# Mutating a nanobody against an Lrp/AsnC regulator

A lone phenylalanine, set on a helix among basic residues, was the only aromatic side chain at this site. The target was an Lrp/AsnC family transcriptional regulator from a Candidatus Bathyarchaeota archaeon, and the binder was a nanobody. All structures and binding outcomes here were computed, not measured.

Target sequence: MIEAYVLLRIKPGQDRSVFRKVKKLKRVTEMDTVYGEYDLLIKVQVETMEDLDSFIFDTVRAIKGVERSTTLITIEPPVEGKGR

Starting nanobody: EVQLVESGGGLVEAGGSLRLSCVASGLTDSIQAMAWFRQVPGQEREFVSHIRWSDGSTYYADSVKGRFTISRDNAKNAMYLQMNELKPDDTAVYYCAAATIIIRWNFHDGLYDFWGQGTQVTVSS

A model of the two together, with the target as the first chain:
């Protein structure tokens, strides 16, 4: 099981349409709106890296109104001293 | 589908208390969180309070912190909002909402899937 966080930049005026489509995706377990260069943070759970790549490329980035995405894959060990 | 039914609204004097109830029915196993929103005609819907179903974590808008308490009864599939020290500014239609995903920090109304019809709360001065 692979967990990843995906940040989405959404075209102005299409936020609610994208929210509606994303929250119905069964691989998406968490959503939050964010401020700054991105608009939406989602948590994704898949079984393999190939599934993750296919989901991001073929499903998430294909949603009308998604302009950019950045994927962050979670790691197991704590990162001591992180914050530089 | 999930159906939400609010109750407990009414007219109350400033400084008084009301308790709102929301009962969920239907495919309730999909619920991950429930929340209260309120709306004054002509204004945007305002977040009031949220409870995460899995761990019972509670969240409040700054305007109601210390006065309102959200709680749940899992056996009855019910959520409550205890409203104390009510002010005229609390006058609104209060809506129960439910989400099928986890929301941690920003309780945007577009993230909730199911909505009740609302119950009127009127606080007289």

Numbering runs sequentially along each chain, without an antibody scheme. The nanobody's CDR3 loop, which includes positions 101 to 113, met the target's helical R16, F19 and K23 and its strand from T29 to T33. Each trial mutated the reference, meaning the best design so far.

## Trial 1: I to Q at position 103

This variant was predicted to bind less tightly than the reference. Both side chains only grazed target M31 and D32, while binder R104 stopped packing against target E30. Such sparse contacts offered little explanation.

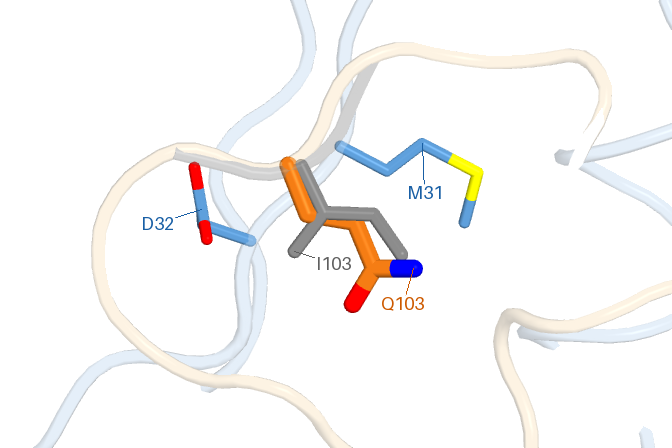
I to Q at 103 near M31 and D32, with the old side chain gray, the new orange and target residues blue. Each close-up shows one of several predicted models, with close polar atoms joined by dashes; the text counts only contacts that most of the models share.

## Trial 2: I to L at position 103

The leucine variant engaged the target far more weakly in the prediction, and no reliable pose emerged. Since isoleucine had scarcely touched the target, its branching near the backbone may have mattered for the loop's shape.

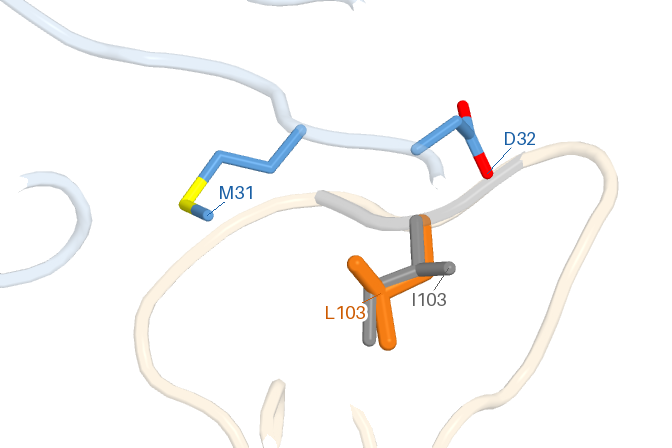
I to L at 103, near target M31 and D32.

## Trial 3: I to L at position 102 and I to M at position 103

With these mutations, computed binding came out much weaker. Binder I102 had paired backbones with target T29 and M31 and packed against E30. The variant could not be placed confidently, and neither mutation could be singled out.

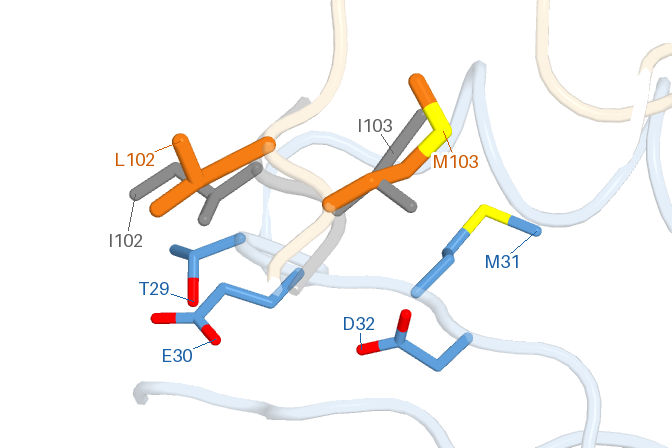
I to L at 102 and I to M at 103, beside target T29 through D32.

## Trial 4: Y to L at position 112

After this mutation, predicted affinity was far lower and the pose uncertain. Binder Y112 had hydrogen-bonded to target K23 through its backbone, which leucine shares, so the ring may have supported the loop itself.

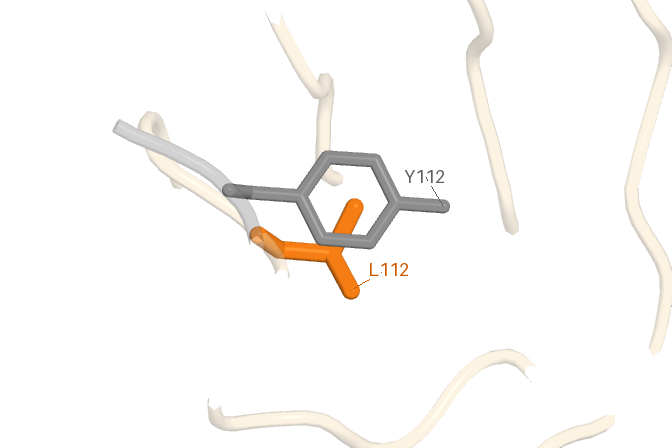
Y to L at 112, with no target residue close enough to draw.

## Trial 5: G to T at position 110 and D to Q at position 113

This pair appeared, in the model, to impair binding severely, leaving no dependable pose. Both original residues had held target K23, G110 by a backbone hydrogen bond and D113 by packing and a salt bridge. Either mutation could have been responsible.

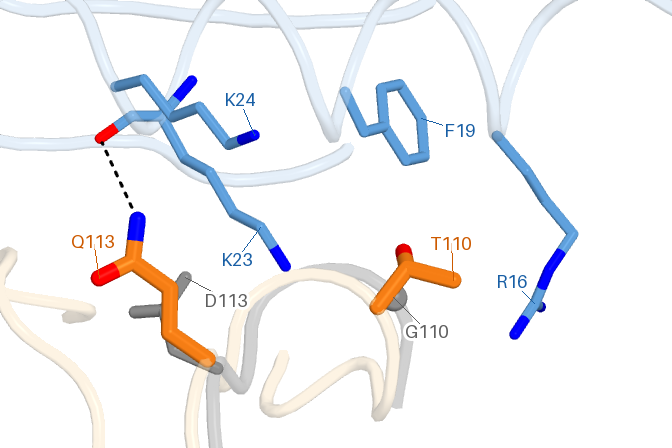
G to T at 110 and D to Q at 113, with target R16, F19, K23 and K24.

## Trial 6: W to R at position 105

The arginine variant was expected to bind far less tightly, and its placement was unresolved. Binder W105 had packed against target D32 and bonded to it through the backbone. A flat ring evidently suited this spot better than a flexible positive side chain, despite the nearby acid.

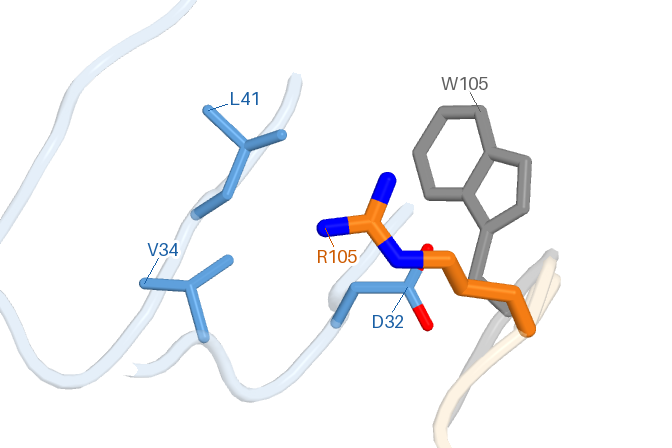
W to R at 105, with target D32, V34 and L41.

## Trial 7: R to I at position 104 and G to A at position 110

This variant engaged the modelled target much more weakly, without a trustworthy pose. Isoleucine could not reproduce the salt bridge from binder R104 to target E30, and alanine may have restricted the backbone that bonded to K23. Their effects were inseparable.

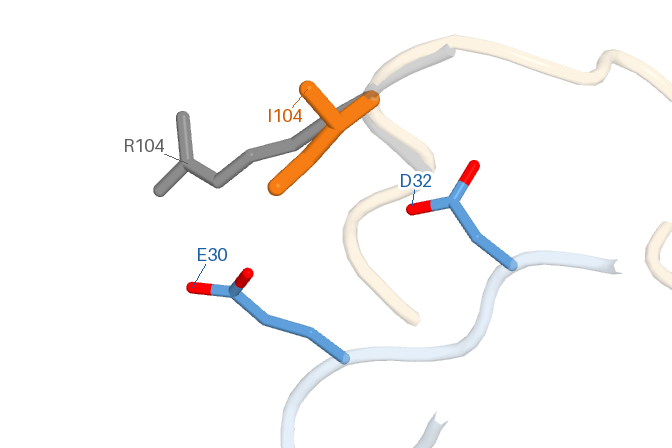
R to I at 104, laid onto the earlier design's pose, with target E30 and D32.

## Trial 8: H to Q at position 108

With glutamine, predicted binding came out weaker. Histidine had packed against target F19 and T33, whereas glutamine kept only T33, and binder R104 lost its packing on E30. A ring probably made a better partner for F19.

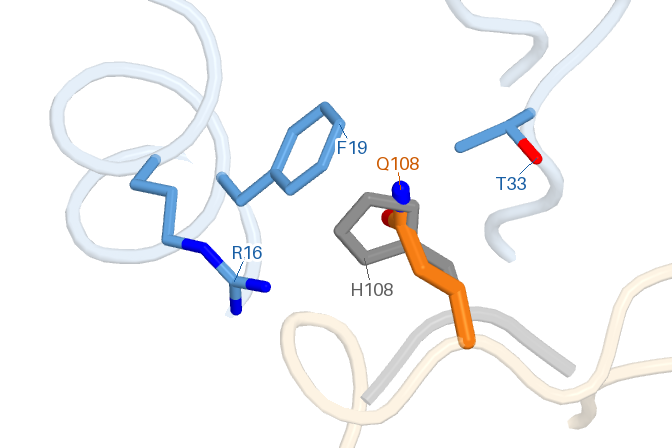
H to Q at 108, with target R16, F19 and T33.

## Trial 9: I to R at position 103 and D to Q at position 113

After these mutations, computed affinity fell sharply and no convincing pose remained. Charge entered beside target M31, and the acid that had paired with K23 was gone. Earlier results made position 103 a plausible cause, though unproven.

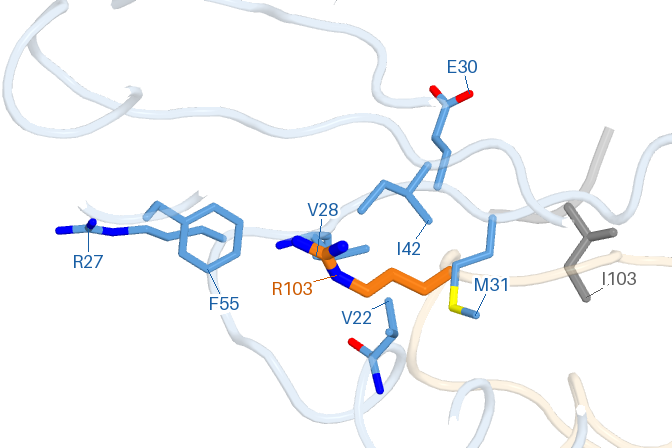
I to R at 103, laid onto the earlier design's pose, with target residues including V28, E30 and M31.

## Trial 10: D to P at position 109 and G to S at position 110

Modelling suggested that this pair greatly impaired binding, and the pose was unreliable. Proline removed the charge that had bridged to target R16. Both mutations also limited backbone freedom, perhaps disturbing the approach to K23.

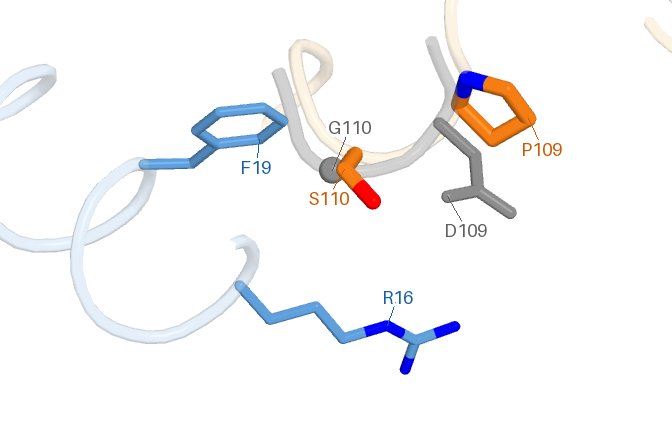
D to P at 109 and G to S at 110, with target R16 and F19.

## Trial 11: I to W at position 101 and Y to F at position 112

This variant was predicted to bind less tightly. Tryptophan added target K23 and E30 to isoleucine's contacts with T29 and M31, and F112 kept the backbone bond to K23. Binder L111 gained packing on D32 and T33, while R104 lost it on E30. The broader contact left the decline unexplained; tryptophan's bulk or the missing hydroxyl might have contributed.

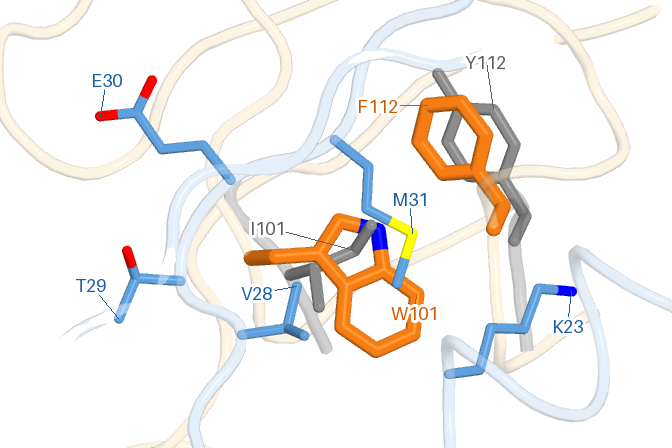
I to W at 101 and Y to F at 112, with target K23 and V28 through M31.

## Trial 12: Y to E at position 112

The glutamate variant engaged the target far more weakly in the model and found no settled pose. Like leucine, it lacked the ring that may have positioned this backbone toward target K23.

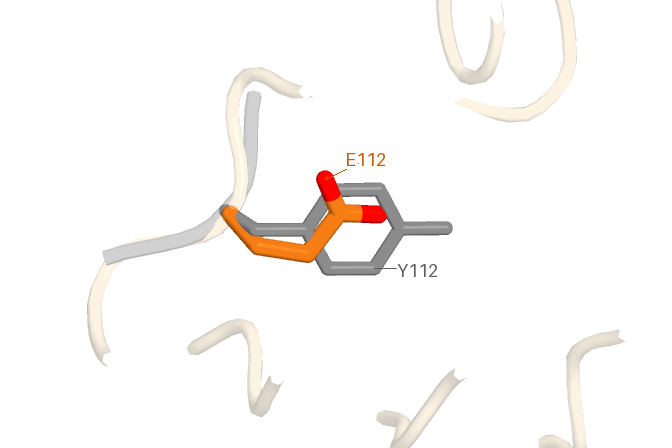
Y to E at 112, laid onto the earlier design's pose, with no target residue close enough to draw.

## Trial 13: D to N at position 113

With asparagine, predicted binding came out stronger, and this variant became the reference. N113 still packed against target K23 but gave up the salt bridge. The contacts did not explain the gain, although a neutral amide may have been easier to shield from water. Binder R104 again lost its packing on E30, so that loss was a poor guide to outcome.

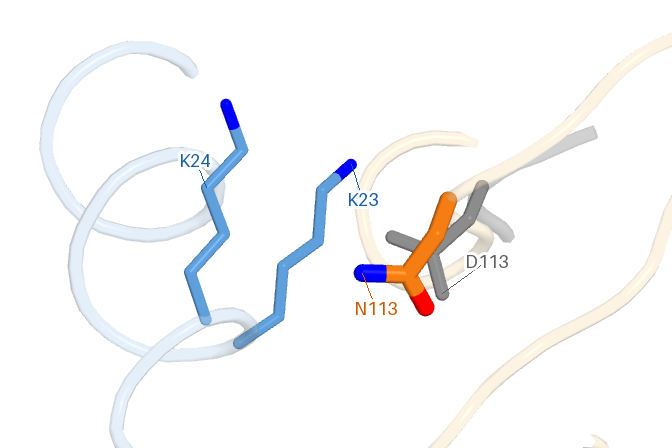
D to N at 113, with target K23 and K24.

## Trial 14: W to Y at position 105

After this mutation, computed affinity was about the same, and the reference kept tryptophan. Tyrosine preserved both the packing and the backbone bond with target D32, suggesting that either aromatic ring served.

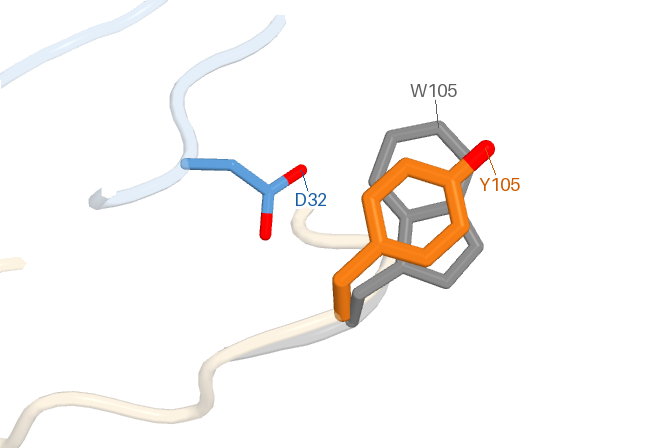
W to Y at 105, beside target D32.

## Trial 15: I to F at position 101

In the model, phenylalanine appeared to enhance binding, and it was carried forward. It extended packing from target T29 and M31 to K23 and E30, while binder L111 gained T33. The ring probably covered the nonpolar parts of these residues better. Tryptophan had reached the same residues, but its accompanying mutation and different reference prevented a clean comparison.

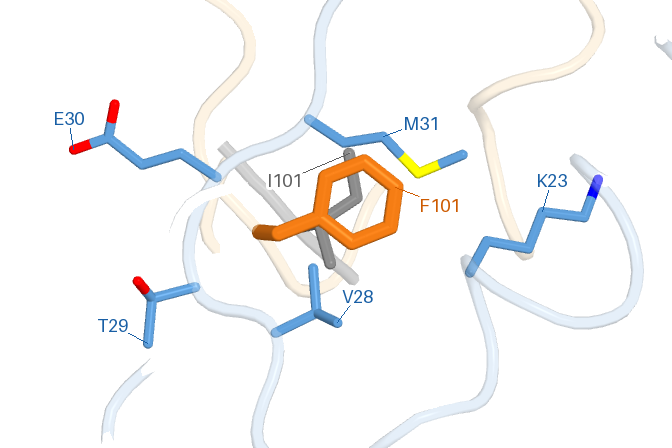
I to F at 101, with target K23 and V28 through M31.

## Trial 16: W to V at position 53 and N to S at position 106

This variant was expected to bind more tightly, and both mutations entered the reference. Position 53, in CDR2, made no lasting target contact before or after. S106 kept asparagine's contacts with target D32 and T33 and added packing and another hydrogen bond to D32. Binder W105 newly bonded to the T33 backbone and packed against V34. Smaller serine may have let the loop settle closer, but neither mutation was tested alone.

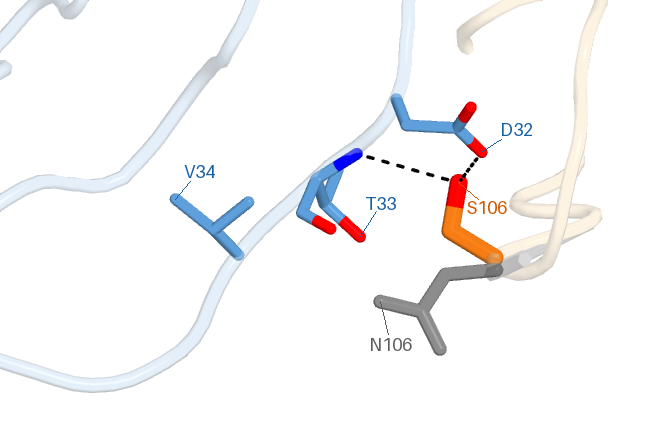
N to S at 106, with target D32, T33 and V34.

## Trial 17: F to L at position 101 and I to L at position 102

This variant engaged the target less strongly in the prediction, so the reference stood. L101 traded target E30 for V28, while L102 kept isoleucine's backbone pairing and packing. Losing the ring was a plausible cause, though position 102 could also have contributed.

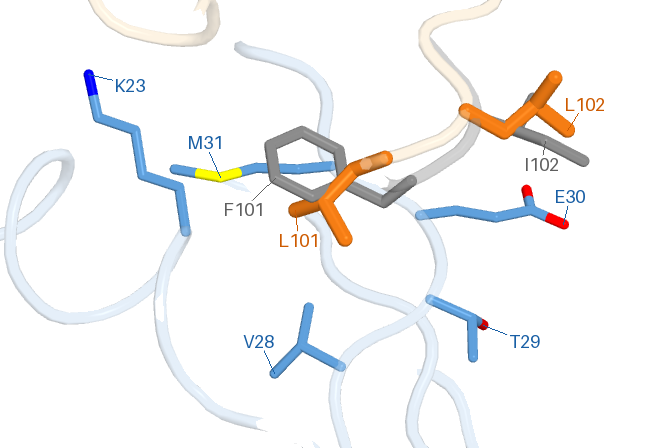
F to L at 101 and I to L at 102, with target K23 and V28 through M31.

## The final design

The best design came from trial 16 and carried V53, F101, S106 and N113. It was predicted to bind far better than the starting nanobody, with a confidently modelled interface in which N113 hydrogen-bonded to the backbone of target K23.

Final nanobody: EVQLVESGGGLVEAGGSLRLSCVASGLTDSIQAMAWFRQVPGQEREFVSHIRVSDGSTYYADSVKGRFTISRDNAKNAMYLQMNELKPDDTAVYYCAAATFIIRWSFHDGLYNFWGQGTQVTVSS

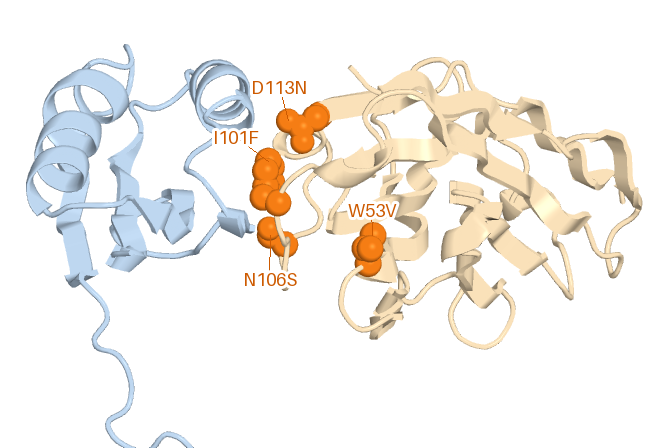
The final complex, with the target pale blue, the binder pale orange and side chains changed from the start as orange spheres.

## What the target wanted from a binder

Along the target's strand, the predictions favored phenylalanine at binder position 101, backbone pairing through I102, and tryptophan or tyrosine at 105 against D32. The best design also paired R104 with E30 and set a small hydroxyl side chain at 106, the latter tested only alongside V53.

At the target's helix, they favored histidine at 108 against F19 and neutral asparagine at 113 beside K23. Binder L111 packed on F19 and M31, D109 paired with R16, and the backbones of G110 and Y112 held K23.

The predictions argued against arginine at 105, nonaromatic residues at 112, and replacing I103, however little it touched the target. Every variant lacking G110 also fared much worse, although each carried a second mutation.